# Tuning a minibinder against a pyridoxamine 5'-phosphate oxidase family protein

The binder covers a patch of β-strands and neighboring loops, several of them bearing arginines, on a pyridoxamine 5'-phosphate oxidase family protein. It is a helical minibinder of 63 residues that ends in a short tail.

Target sequence: MKGLRDYFENKRGTGVMSTADKDGKVNASIYSRPHFMEDGSVAFIMSDRLTHHNLLSNPHAAYLFMEEGLGYKGKRLYLTKIREEKNKDLIQSLSRRGYRNEKTGARFLVVFQVDKVMPLIGAGDETEG

Starting binder: GPLSFFEFNLMKLTPEQIAEFDKMSDDELIAAAKEAKAKGDYETYYAILKYDIDHDSALSLFD

Structure prediction before any mutation:
């Protein structure tokens, strides 16, 4: 967990969040790096779109992250949603935009436990303990 | 022209680009991205998309 926080704090890249509805119909969308909560969970700021909608009925997600640059480096996170928070002040405090560009409208802080960590390429096991 | 994903993944924002985008509101950035795409200014367009990815997808340009 500590290594995973340091990794995402120091790496830029493109992430894809994959979710499914209750019937298993899949979706994939680009999402920024996670935020790390004090309890060791990870969080994503989401608008009220299909990714969020799927997580209302199916808590499972996969997050594939490819580092910018050469070498096909990255990680895959296997996630289970454990809670949502709508607290606007909390979301704004976590936002990498900060106070300069306060967001309006419906936003959700979707919090996940990390079930498994794998490298982008290969079948390694980088589970956080 | 339009970038492949590989070319996009190699792109890195300069500190100057980040400082410029940090000064703009969310609405201004969204409008600038739309204008850049319409004009074929793909360098500006992809720079704003990259910025959005690096800043919590706050502009909702992807989802």
């Amino acid at each position: 967990m500590k290594g995973l926080r340091d990794y995402f704090e120091n790496k830029r890249g493109t992430g894809v969040m994959s979710t499914a509805d209750k019937d298993g119909k899949v979706n994939a969308s680009i999402y920024s790096r996670p935020h790390f909560m004090e309890d060791g969970s990870v969080a994503f700021i989401m608008s009220d779109r299909l990714t969020h909608h799927n997580l209302l009925s199916n808590p499972h997600a996969a997050y594939l992250f490819m580092e910018e640059g050469l070498g096909y480096k990255g990680k895959r996170l296997y996630l289970t949603k454990i809670r949502e928070e709508k607290n606007k002040d909390l979301i704004q405090s976590l936002s990498r935009r900060g106070y300069r560009n306060e967001k309006t409208g419906a936003r959700f802080l979707v919090v996940f436990q990390v079930d498994k960590v794998m490298p982008l390429i290969g079948a390694g096991d980088e589970t956080e303990g | 022209g339009p970038l492949s994903f590989f070319e996009f993944n190699l792109m890195k924002l300069t500190p100057e680009q980040i400082a410029e985008f940090d000064k703009m509101s969310d609405d201004e950035l969204i409008a600038a991205a739309k204008e850049a795409k319409a004009k074929g200014d793909y360098e500006t367009y992809y720079a704003i998309l990259k910025y959005d990815i690096d800043h919590d997808s706050a502009l909702s340009l992807f989802d």

All structures and binding effects here are computed rather than measured. Each round applies its swaps to the working design, the best one so far, and is judged against it.

## Round 1: p.Met11Gln + p.Ile53Leu

Problem: What follows when a loop methionine turns polar and an isoleucine in helix 4 becomes leucine?

Solution: The predicted effect is positive, and both swaps carry forward. Position 11 only grazes target Glu68 either way. Leu53 still rests on target Thr14, but trades packing on Ile30 and a backbone hydrogen bond to Ser32 for packing on Ser32. Leucine may suit the helix better, though neither swap is isolated.

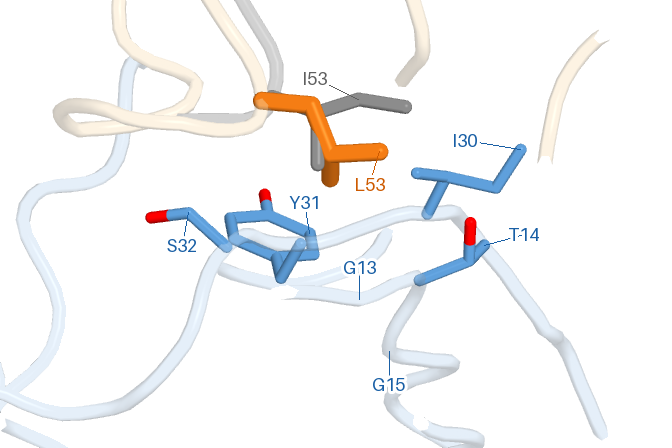
The p.Ile53Leu swap, with the old side chain gray, the new one orange and target residues, including Thr14, Ile30 and Ser32, blue. Each close-up shows one of several predicted models, with close polar atoms joined by dashes; the description keeps to bonds found in a majority of the models.

## Round 2: p.Asp26Glu + p.Tyr51Arg

Problem: How does the binder fare with a longer acid in helix 3 and an arginine in helix 4?

Solution: The pair is predicted to be severely damaging and is dropped. In the working design, Asp26 forms salt bridges with target Arg97 and Arg107, while Tyr51 lies against Arg97 and hydrogen-bonds to it. The variant cannot be placed reliably, but Arg51 plausibly repels that target arginine.

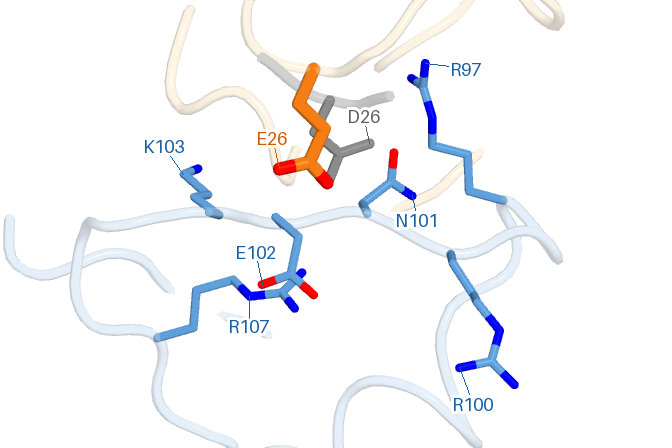
The p.Asp26Glu swap near target Arg97, Arg100 and Arg107.

## Round 3: p.Asp26Met + p.Leu29Arg

Problem: What if helix 3 exchanges an acid for methionine and a leucine for arginine?

Solution: This variant underperforms badly in silico and is discarded. Methionine cannot form Asp26's salt bridges, and Arg29 adds positive charge where leucine just brushes target Arg97. Charge mismatch is a reasonable inference, although there is no dependable model of the complex.

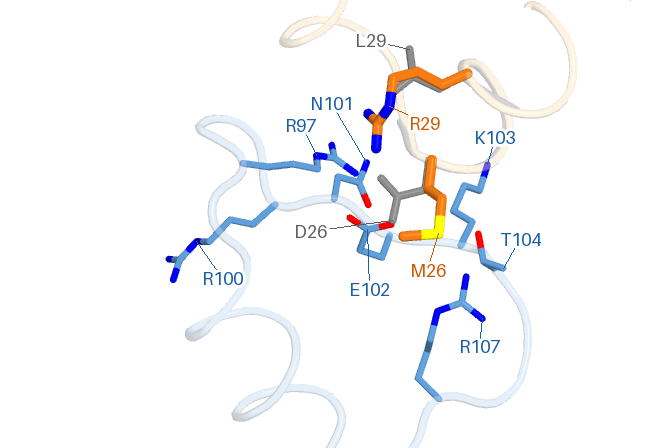
The p.Asp26Met + p.Leu29Arg swaps beside target Arg97, Glu102 and Arg107.

## Round 4: p.Asp22Lys + p.Asp52His + p.Asp63Met

Problem: What comes of replacing aspartates in helix 2, helix 4 and the tail?

Solution: The variant is predicted to bind far more weakly, so the aspartates stay. Asp22 pairs with target Arg100, Asp52 hardly reaches target Ser32, and Asp63 hydrogen-bonds to target Ser29, Tyr31 and Thr51. The variant's placement is uncertain, but shedding so much negative charge probably suits this basic surface poorly.

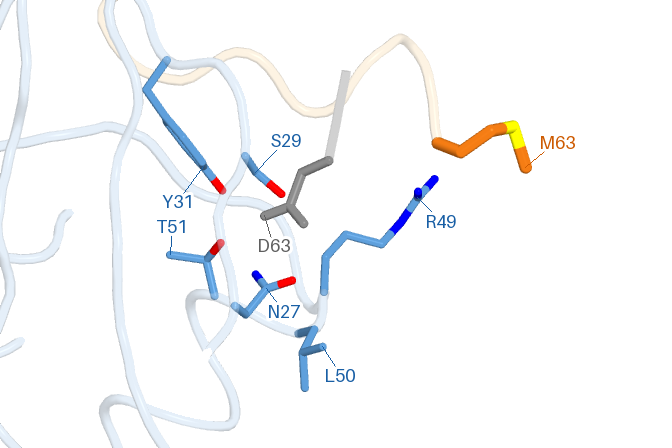
The p.Asp63Met swap, overlaid on the earlier design's pose, with target Ser29, Tyr31 and Thr51.

## Round 5: p.His55Asn + p.Ser57Gly

Problem: Do smaller side chains matter where helix 4 meets the tail?

Solution: They are predicted to be tolerated, with no real change, and the working design stands. Asn55 preserves histidine's packing against target Arg96 and Arg97, while Gly57 gives up serine's hydrogen bonds to target Ser32. A new salt bridge from binder Asp63 to target Arg49 may compensate.

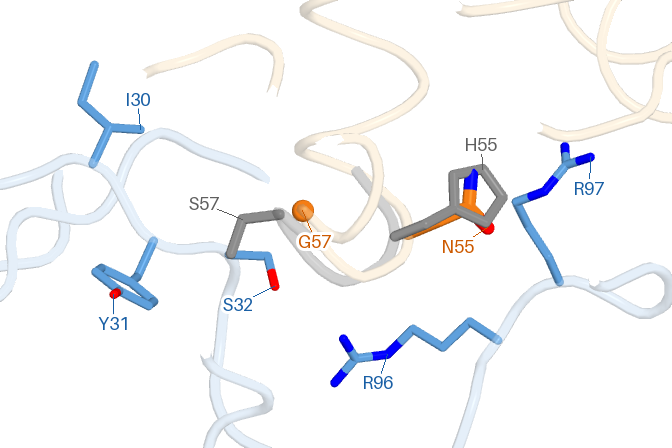
The p.His55Asn + p.Ser57Gly swaps with target Ser32, Arg96 and Arg97.

## Round 6: p.Asp26Asn + p.Ser57Arg + p.Ser60Glu

Problem: What happens with an amide in helix 3 and opposite charges in the tail?

Solution: The combination is expected to hurt and is not kept. Asn26 loses the salt bridges to target Arg97 and Arg107. Arg57 abandons target Ser32 and approaches the like charge of Arg100. These costs apparently outweigh Glu60's new salt bridges to target Arg49 and Arg107.

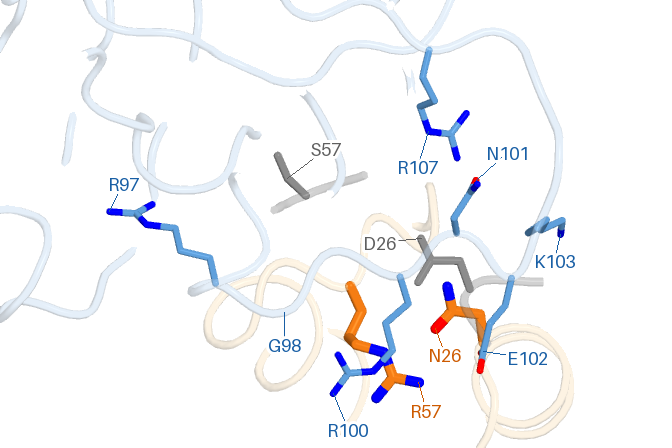
The p.Asp26Asn + p.Ser57Arg swaps near target Arg97, Arg100 and Arg107.

## Round 7: p.Asn9Lys + p.Asp56Trp

Problem: How do lysine in helix 1 and tryptophan in helix 4 compare with the current residues?

Solution: The predicted effect is negative, and neither is retained. Lys9 bonds to the backbone of the target loop around Gly69 but loses asparagine's hydrogen bond to target Thr14. Trp56 leans on target Arg33, His35 and Arg96, forfeiting aspartate's hydrogen bonds to His35, Ser95 and the Arg96 backbone. Bulk seems a poor substitute for that polar network.

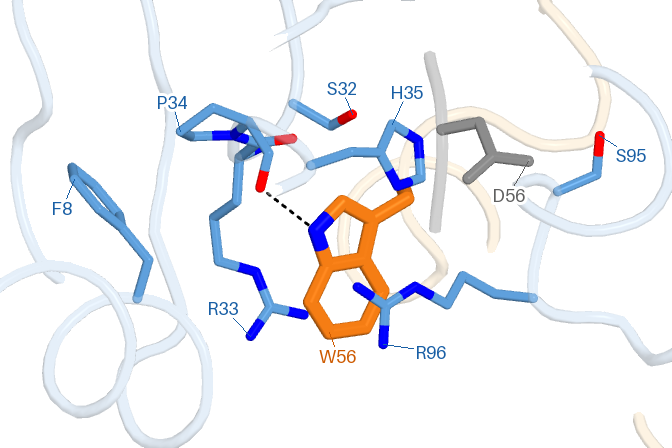
The p.Asp56Trp swap among target Arg33, His35, Ser95 and Arg96.

## Round 8: p.Leu53Asn + p.Ser60Tyr

Problem: What if a leucine in helix 4 turns polar and a tail serine turns aromatic?

Solution: Much weaker binding is predicted, leaving the working design unchanged. Leu53 normally sits against target Thr14 and Ser32, and Ser60 hydrogen-bonds to target Ser47. Asparagine may weaken the packing and tyrosine may crowd the tail, but no trustworthy arrangement emerges to check either idea.

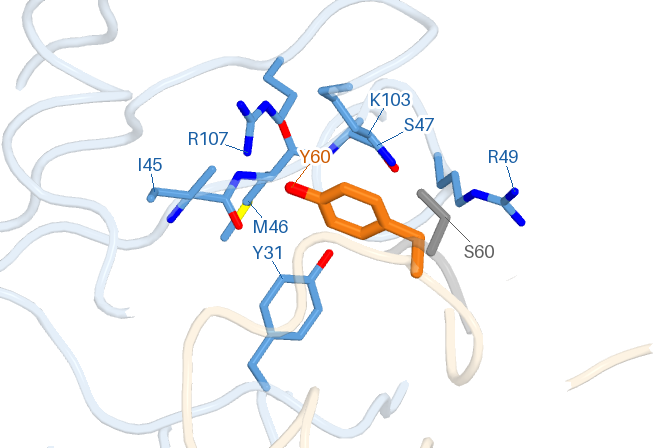
The p.Ser60Tyr swap beside target Ser47, Arg49 and Arg107.

## Round 9: p.Gln11Met + p.Ser60Gly

Problem: What results from restoring the loop methionine and putting glycine in the tail?

Solution: This variant outperforms the working design in silico and replaces it. Position 11 still only skims target Glu68. Gly60 exchanges serine's hydrogen bond to target Ser47 for a backbone bond to Arg49, perhaps because glycine lets the tail bend more freely. Binder Asp22 loses its contacts with target Arg100, suggesting they are dispensable.

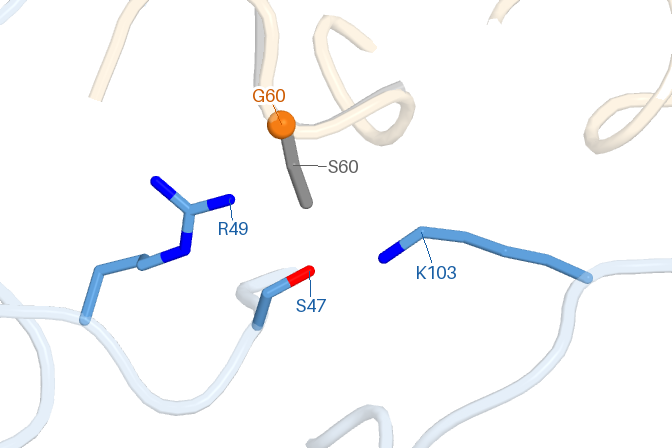
The p.Ser60Gly swap with target Ser47, Arg49 and Lys103.

## Round 10: p.Asp56Trp + p.Phe62Leu

Problem: How does tryptophan in helix 4 behave alongside a leucine in the tail?

Solution: The predicted effect is strongly negative, and both swaps are rejected. Trp56 again sacrifices the hydrogen bonds to target His35, Ser95 and Arg96. Leu62 scarcely reaches target Ile30, which the larger phenylalanine covers. The binder also shifts on the target, possibly because both footholds change together.

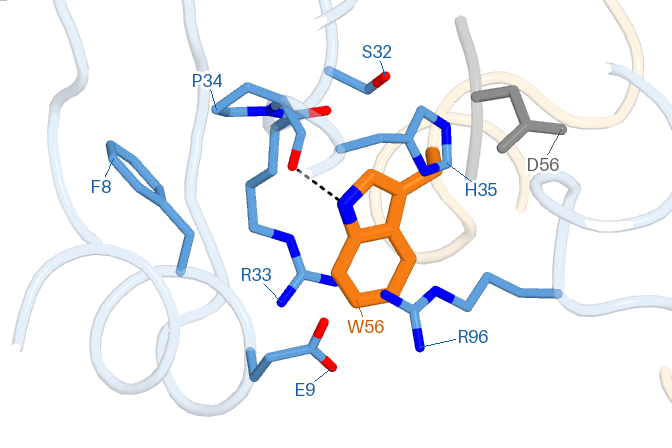
The p.Asp56Trp swap near target Glu9, Arg33, His35 and Arg96.

## Round 11: p.Leu53Ile + p.Asp56Gly

Problem: What happens when helix 4 regains isoleucine and exchanges an aspartate for glycine?

Solution: These swaps are expected to hurt greatly and are set aside. Ile53 recovers packing against target Ile30, but Gly56 has no side chain to bond with target His35 or Ser95, and may loosen the helix. Binder Phe5 and Asn9 also lose contacts with target Thr14.

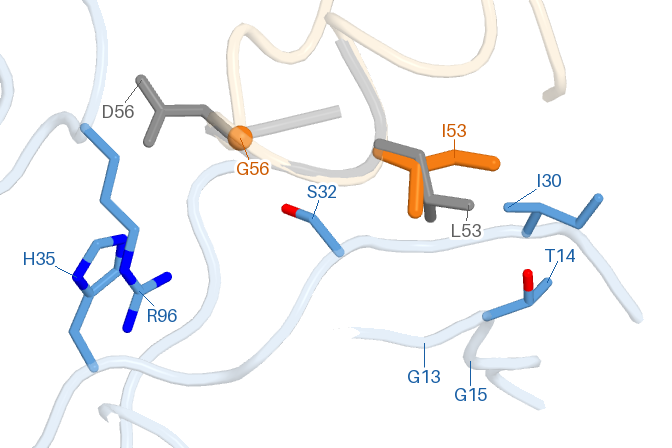
The p.Leu53Ile + p.Asp56Gly swaps with target Thr14, Ile30, His35 and Arg96.

## Round 12: p.Leu10Met + p.Asp63Glu

Problem: What is the effect of methionine in helix 1 and a longer terminal acid?

Solution: The predicted effect is about neutral, so neither is adopted. Met10 stays against target Leu70 but leaves Gly69. Glu63 keeps hydrogen bonds to target Tyr31 and Thr51, loses the one to Ser29 and reaches the backbone of Leu50 and Thr51. The exchanges appear to balance.

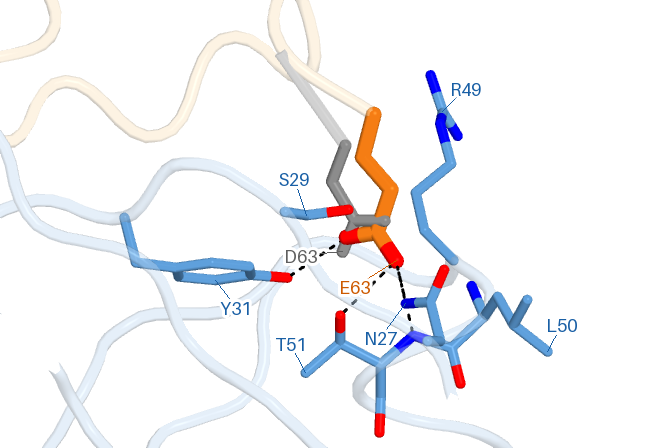
The p.Asp63Glu swap beside target Ser29, Tyr31, Leu50 and Thr51.

## Round 13: p.Met11Val + p.His55Asp + p.Asp56Asn

Problem: What if a negative charge in helix 4 moves back one position while a loop gains valine?

Solution: The set is predicted to be damaging and goes no further. Val11 remains peripheral. Asp55 gains a salt bridge to target Arg97 and a hydrogen bond to Ser95, but Asn56 loses the bonds to target His35, Ser95 and Arg96. Since asparagine matches aspartate in size, the charge's exact location probably matters.

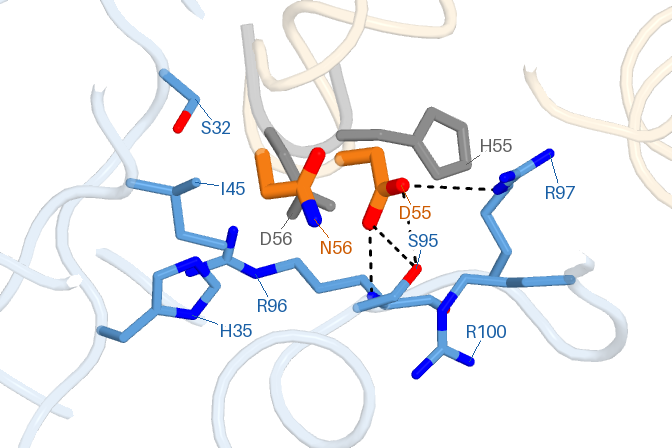
The p.His55Asp + p.Asp56Asn swaps among target His35, Ser95, Arg96 and Arg97.

## Round 14: p.Leu10Asn + p.Asp54Glu + p.Asp63Glu

Problem: How does asparagine in helix 1 combine with longer acids in helix 4 and the tail?

Solution: The trio is predicted to be advantageous and enters the working design. Asn10 replaces leucine's packing with a hydrogen bond to the target Gly69 backbone. Whereas Asp54 sits near the like-charged target Glu68, the longer Glu54 forms a salt bridge with target Arg12. Glu63 again reaches the backbone of target Leu50 and Thr51. Its neutral showing in round 12 points toward the other swaps, without separating them.

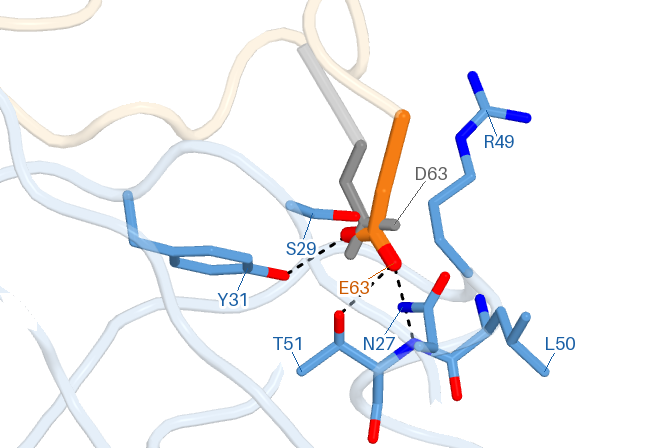
The p.Asp63Glu swap with target Tyr31, Arg49, Leu50 and Thr51.

## Round 15: p.Asn10Ser + p.Phe62Trp

Problem: What do a shorter polar residue in helix 1 and a larger ring in the tail do?

Solution: The variant underperforms in silico, and the working design holds. Ser10 loses the hydrogen bond to target Gly69, presumably for lack of reach. Trp62 rests on target Ile30 as phenylalanine does, finding no new partner for its extra bulk.

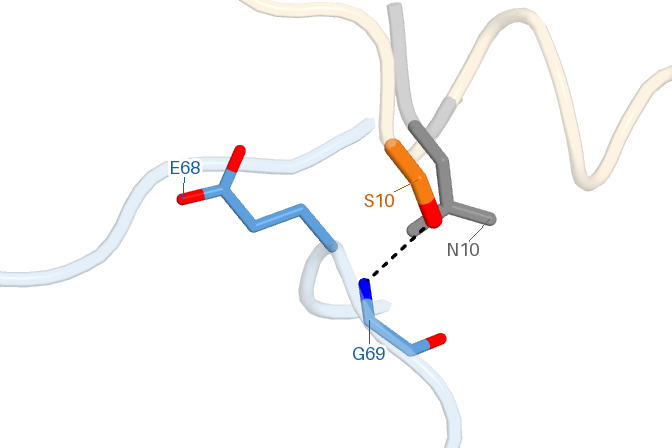
The p.Asn10Ser swap next to target Glu68 and Gly69.

## Round 16: p.Ser25Glu + p.Glu63Gln

Problem: What if the loop before helix 3 gains an acid while the terminal glutamate becomes an amide?

Solution: The pair is predicted to be highly damaging and is not carried forward. Glu25, like serine, makes little contact with the target. Gln63 bonds to the target Ile30 backbone and Arg49 but loses the hydrogen bonds to Tyr31, Leu50 and Thr51, which likely favor a carboxylate. Binder Asp26 also loses its salt bridge to target Arg107.

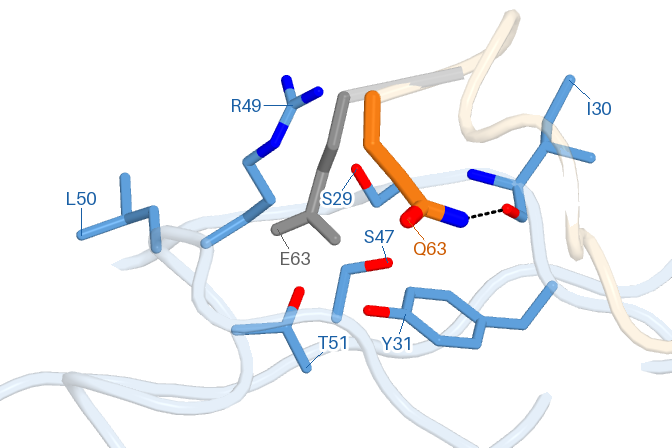
The p.Glu63Gln swap near target Ile30, Tyr31, Arg49 and Thr51.

## The resulting design

The best design comes from round 14 and far outperforms the start in silico. It carries p.Leu10Asn + p.Ile53Leu + p.Asp54Glu + p.Ser60Gly + p.Asp63Glu.

Final binder: GPLSFFEFNNMKLTPEQIAEFDKMSDDELIAAAKEAKAKGDYETYYAILKYDLEHDSALGLFE

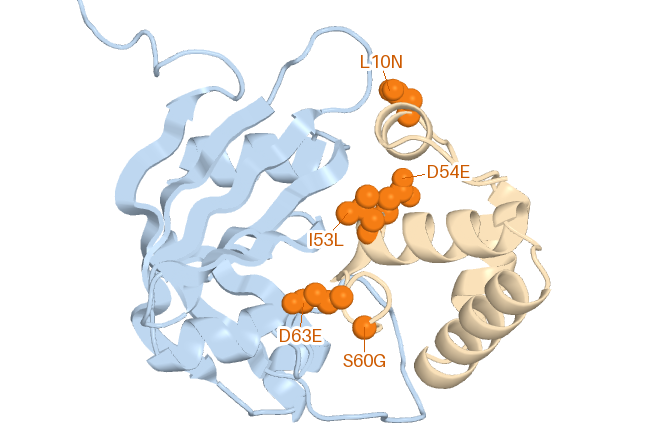
The whole final complex, with the target pale blue, the binder pale orange and side chains that differ from the start as orange spheres.

## What this target wants

The predictions favor precisely placed acids, although the grouped swaps make each position's role an inference. Binder Asp26 pairs with target Arg97 and Arg107, and binder Glu54 with target Arg12. Binder Asp56 hydrogen-bonds to target His35, Ser95 and the Arg96 backbone, while either acid at binder position 63 engages target Tyr31 and Thr51.

Around these, the favored binder lays Tyr51 against target Arg97, Phe5 and Leu53 against target Thr14, and Phe62 against target Ile30. Its asparagines at 9 and 10 bond to the target backbone, and glycine suits its position 60.

The predictions argue against neutralizing binder positions 26, 56 or 63, adding bulk at 56 or 60, and bringing positive side chains close to the target's arginines.